Side-chain requirements for a minibinder against a DUF2325 domain-containing protein

A surface that mixes methionine side chains with acidic groups and exposed backbone poses a chemical problem: a binder must cover the nonpolar atoms without depriving their polar neighbours of hydrogen-bond partners. The DUF2325 domain-containing protein from an unclassified Nitratiruptor presented such a site to a helical minibinder of 77 residues. All structures described here were generated by modelling, and all effects on binding were predicted from them rather than measured.

Target sequence: MGVLLIGADKIKHIKSTLYEMGATKVVHFDCRKKNFHKKIPSDIDMVIFITEYLAHSKMESFKKEAKKRNILTVYSKYNKNELIKKIQTVMRM

Starting binder sequence: SEEQKKRAERIAFFYLIFREARELGLDVEEVRKKLVRAMKEGISFDEFLEEFAKATGFNIETFRKELKELAEFLLKQ

In the starting model, binder helix 1 made most of the contacts, helix 2 met target Tyr19 and Thr24, and helix 4 lay against target Met91, Arg92 and Met93. Each candidate was made from, and compared with, the best design up to that point, termed the baseline. Residues belong to the binder unless assigned to the target.

1. In comparison to the baseline, the binder carrying Y15V showed a predicted loss of affinity. Tyr15, in helix 1, had rested against target Ile87, Met91 and Met93. The mutant could not be placed reliably, but valine was probably too short to span this nonpolar patch. Tyr15 was retained.

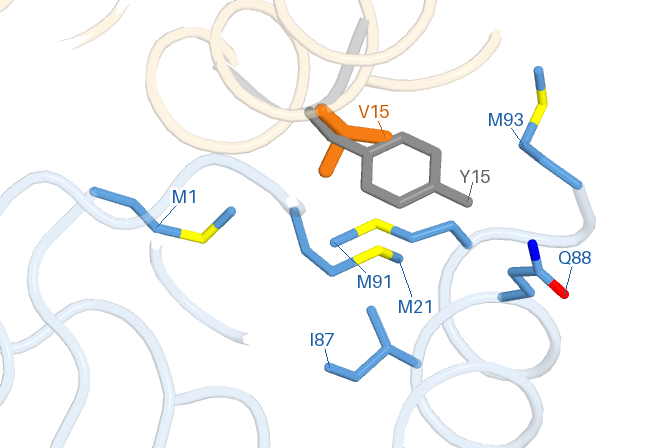
Y15V laid onto the baseline pose near target Ile87, Met91 and Met93, with the old side chain gray, the new one orange and target residues blue. Here and below, any dashes link polar atoms that lie close in one sampled model; a bond that most other predictions lack is treated as absent in the text.

2. With V28L, predicted binding went up. In helix 2, Val28 had only grazed target Tyr19 and Glu20, whereas leucine settled against that glutamate, and Phe18 gained a contact with target Met21. The additional carbon plausibly brought the side chain within reach of the glutamate's aliphatic stem. V28L entered the baseline.

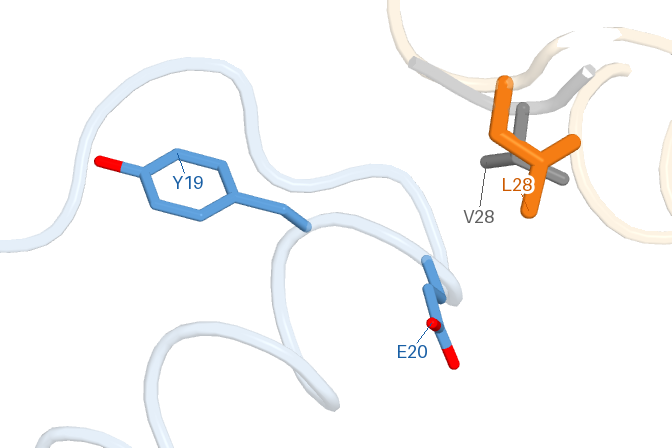
V28L beside target Tyr19 and Glu20.

3. Binding after E20K was computed to be much stronger. Neither residue at this helix 1 position made a persistent contact with the target, so contacts did not explain the gain. The charge reversal may have improved longer-range electrostatics or stabilised the binder itself. Lys20 was carried forward.

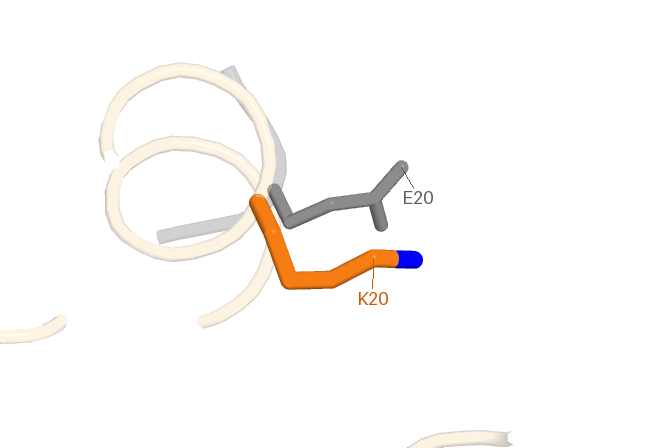
E20K, with no target residue near enough to be drawn.

4. Relative to the baseline, L74I was predicted to bind worse. Both isomers touched target Met91 from helix 4. New contacts formed with target Asn70, Leu72 and Val90, but Tyr15 lost target Ile87 and Leu16 lost target Met93. Branching nearer the backbone may have shifted the helices at the expense of this nonpolar packing. Leu74 stayed.

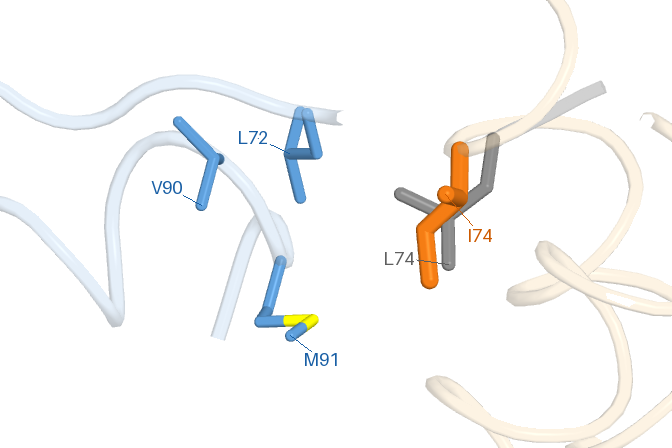
L74I near target Leu72, Val90 and Met91.

5. Were Y15R adopted, the target was expected to be held far more weakly. The tyrosine had covered target Ile87 and Met91, and no dependable arrangement emerged with arginine. Since arginine has ample length, its likely drawback was a charge on a hydrophobic surface, together with the missing ring. The mutation was discarded.

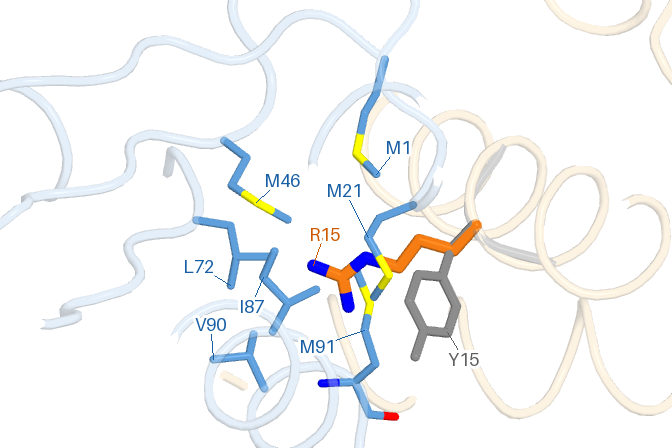
Y15R superimposed on the baseline pose, with target Met21, Ile87 and Met91.

6. Compared with the baseline, the F14H candidate showed a gain in predicted affinity. Phe14, in helix 1, had lain against target Met1, Gly22 and Thr24. Histidine kept the first two contacts and added a hydrogen bond to the backbone of target Met1, suggesting that a polar ring suited this exposed main chain. Phe18 also reached target Glu20, and Leu35 reached target Thr24. His14 was adopted.

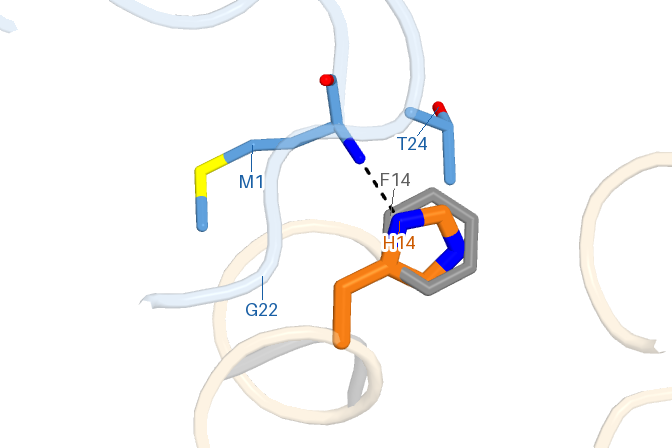
F14H beside target Met1, Gly22 and Thr24.

7. With R32K, computed binding stayed about where it was. Either side chain leaned on target Tyr19 from helix 2, which implied that a long, positively charged residue could serve without a guanidinium group. The baseline kept Arg32.

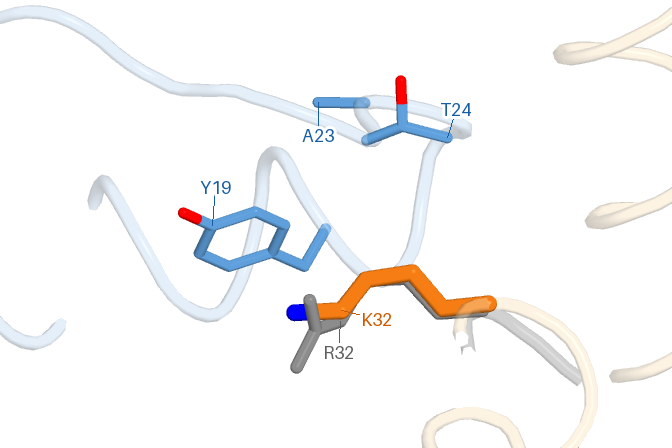
R32K near target Tyr19, Ala23 and Thr24.

8. Binding after F18R was predicted to be much weaker. Phe18, in helix 1, had contacted target Glu20 and Gly22, while the mutant had no well-defined binding mode. Despite the nearby acid, a long, charged side chain may have been hard to accommodate so close to the target backbone. The candidate was set aside.

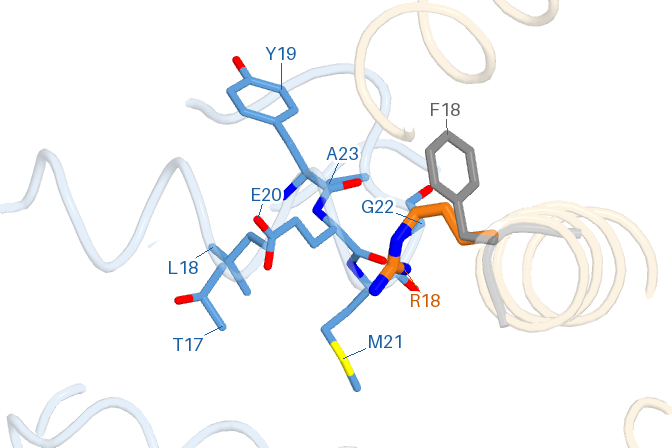
F18R overlaid on the baseline pose near target Glu20, Met21 and Gly22.

9. Relative to the baseline, H14Y + F18H + R32L was expected to bind far worse. The original residues had supplied the hydrogen bond to target Met1 and contacts with target Tyr19, Glu20 and Gly22. The mutant complex was too uncertain to interpret, and the loss could not be assigned to any one mutation. None was kept.

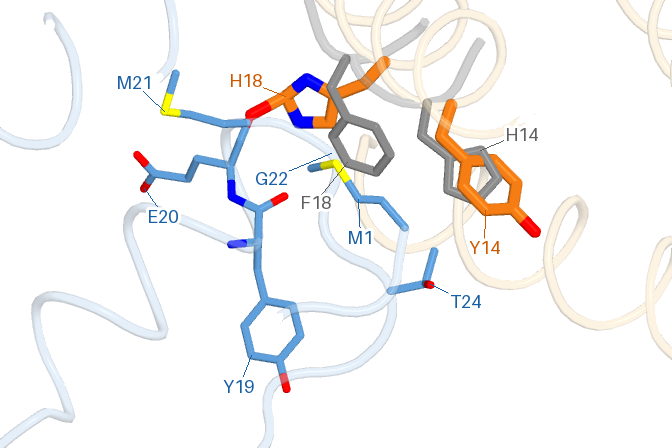
H14Y and F18H with target Met1, Glu20, Gly22 and Thr24.

10. Were F18A + F58I + F73H adopted, the target was predicted to be held more tightly. In helix 4, Phe73 had only skimmed target Val90 and Met91; histidine hydrogen-bonded to the backbone of that valine and lay against target Met91 and Arg92. Ala18 made only marginal contact, and loop position 58 had no lasting contact before or after. Gln4 gained a hydrogen bond to target Asn70, Arg22 and Arg32 gained packing with target Glu20 and Thr24 respectively, and His14 lost target Gly22. The new backbone bond was a plausible contributor, although no mutation was tested alone. All three joined the baseline.

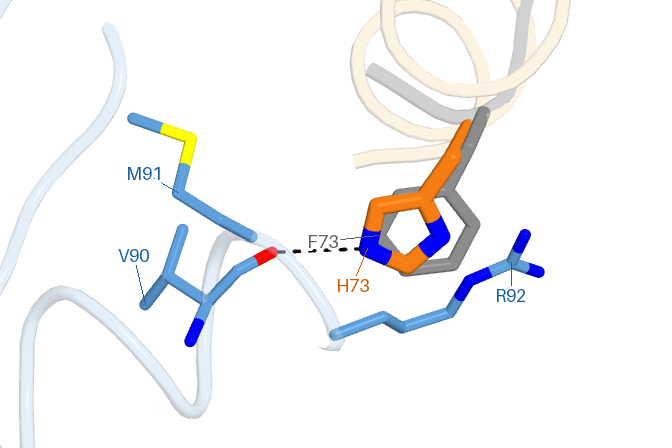
F73H beside target Val90, Met91 and Arg92.

11. In comparison to the baseline, the binder carrying Y15S showed a large loss of modelled affinity. Tyr15 had by then nestled among target Met21, Met91 and Met93, whereas serine scarcely reached the surface. Met39 gained target Thr24, and Arg22 lost its packing with target Glu20. Taken with the valine and arginine results, this pointed to a need for a large, uncharged side chain. Tyr15 remained.

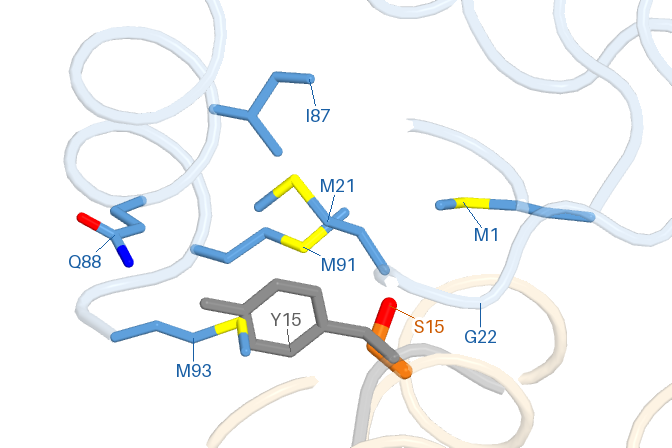
Y15S among target Met1, Met21, Met91 and Met93.

12. With V36I, predicted binding was essentially unchanged. Both residues met target Thr24 from helix 2, and the extra carbon found no new partner. Val36 was left in place.

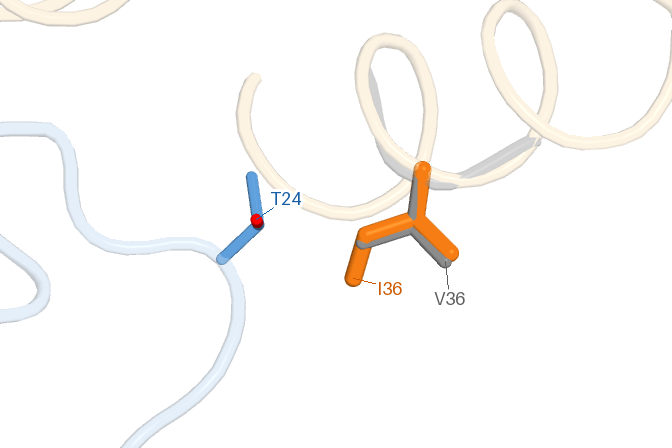
V36I next to target Thr24.

13. Binding after S1N was computed to be about the same. The N-terminal serine had no stable contact, and asparagine merely brushed target Asn70, probably too loosely to matter. Elsewhere, Met39 picked up target Thr24 while Arg22 gave up its packing with target Glu20. Ser1 was kept.

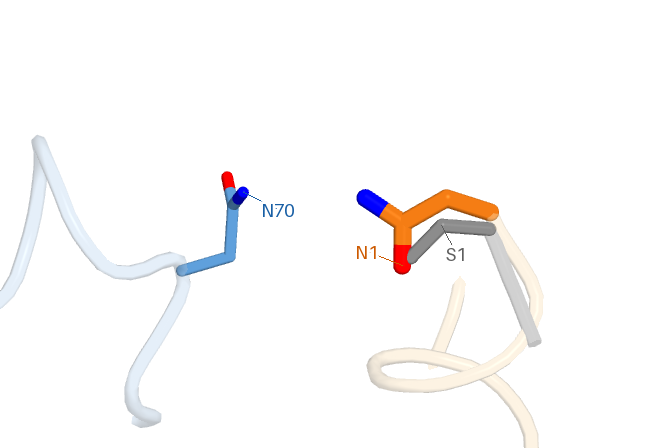
S1N near target Asn70.

14. Relative to the baseline, Q4M + R19G + R32E was predicted to bind much worse. In helix 1, Gln4 had hydrogen-bonded to target Asn70 and Arg19 had touched target Met93, while Arg32 had spanned target Tyr19 and Thr24. No trustworthy complex was obtained for the mutant. The loss of an amide, a helix-weakening glycine and a charge reversal were all possible causes that this candidate could not separate. The baseline stood.

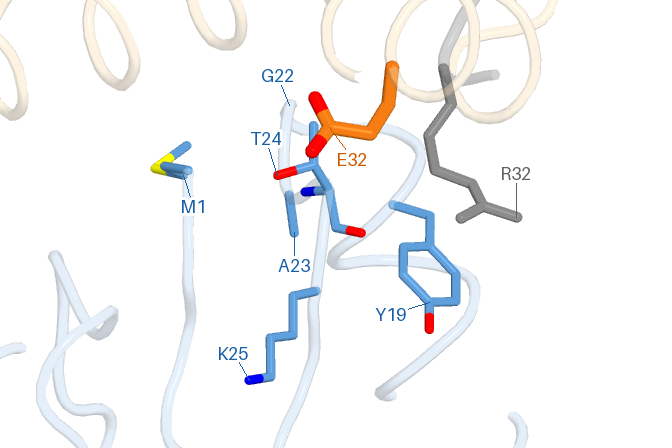
R32E laid onto the baseline pose near target Tyr19, Thr24 and Lys25.

15. Were H14F adopted, the target was expected to be held more weakly. This reversion exchanged the backbone hydrogen bond to target Met1 for nonpolar contact with target Met1 and Gly22, and Tyr15 lost target Met93. Histidine had thus outperformed phenylalanine in two backgrounds, supporting the inference that the hydrogen bond mattered. His14 was retained.

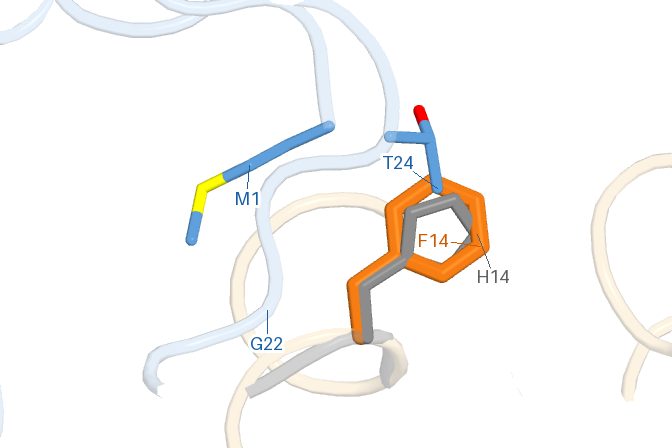
H14F with target Met1, Gly22 and Thr24.

16. Compared with the baseline, the binder carrying H14T + V36T + L70Y showed no appreciable change in predicted affinity. Thr14 preserved the backbone hydrogen bond to target Met1 and added one to target Gly22, while Thr36 largely withdrew from target Thr24. In helix 4, Tyr70 kept the leucine's contact with target Met91 and extended to target Arg92. Target Met93 gained His73 as a partner but lost Tyr15. Threonine may therefore have substituted for histidine, although opposing effects could also have cancelled. The set was not adopted.

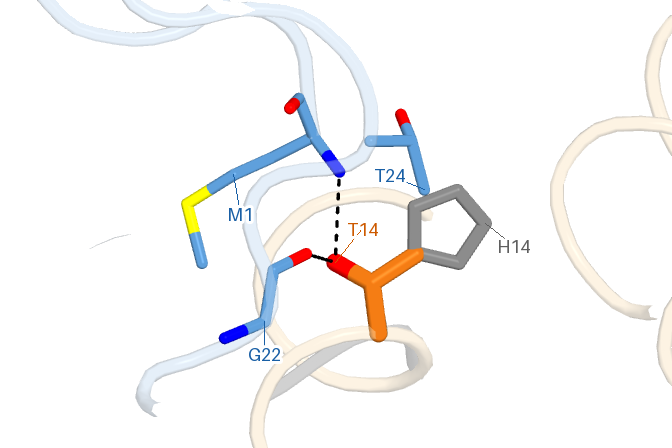
H14T beside target Met1, Gly22 and Thr24.

17. With N59D, modelled binding stayed roughly level. Neither residue at this loop position engaged the target consistently, and the added negative charge apparently mattered little there. Asn59 remained.

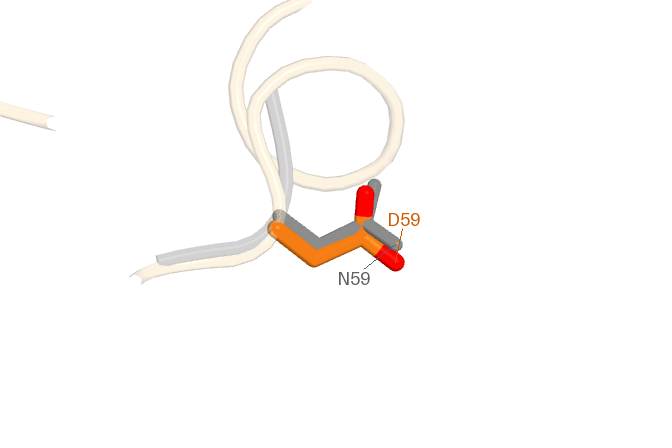
N59D, with no target residue close enough to appear.

The best design overall was candidate 10, which differed from the start by F14H + F18A + E20K + V28L + F58I + F73H. It was predicted to bind far better than the starting binder, and its interface was modelled with confidence.

Final binder sequence: SEEQKKRAERIAFHYLIARKARELGLDLEEVRKKLVRAMKEGISFDEFLEEFAKATGINIETFRKELKELAEHLLKQ

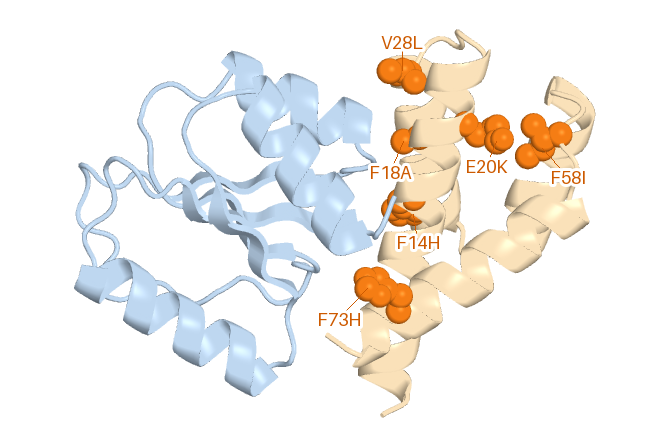
The whole final complex, with the target pale blue, the binder pale orange and the side chains that differ from the start as orange spheres.

Taken together, the predictions favoured a nonpolar centre with a hydrogen-bonding rim. At the centre, Ile11, Tyr15, Leu70 and Leu74 gathered around target Met91. Position 15 appeared to need a large, uncharged ring, and position 74 preferred leucine to isoleucine. At the rim, the predictions favoured a side chain at position 14 that could bond to the backbone of target Met1. His73, bonded to the backbone of target Val90, fitted the same pattern, though it was assessed only in combination. Gln4 engaged target Asn70, and Arg7 and Arg10, which were never varied, formed salt bridges with target Asp45.

Along helix 2, the predictions favoured leucine at position 28 and accepted arginine or lysine at 32 and valine or isoleucine at 36. Lysine was strongly preferred to glutamate at binder position 20, even without steady contact. The changes to avoid, on the same predictions, were a small or positively charged residue at 15, phenylalanine at 14, isoleucine at 74 and arginine at 18, a position where alanine was accommodated alongside other mutations.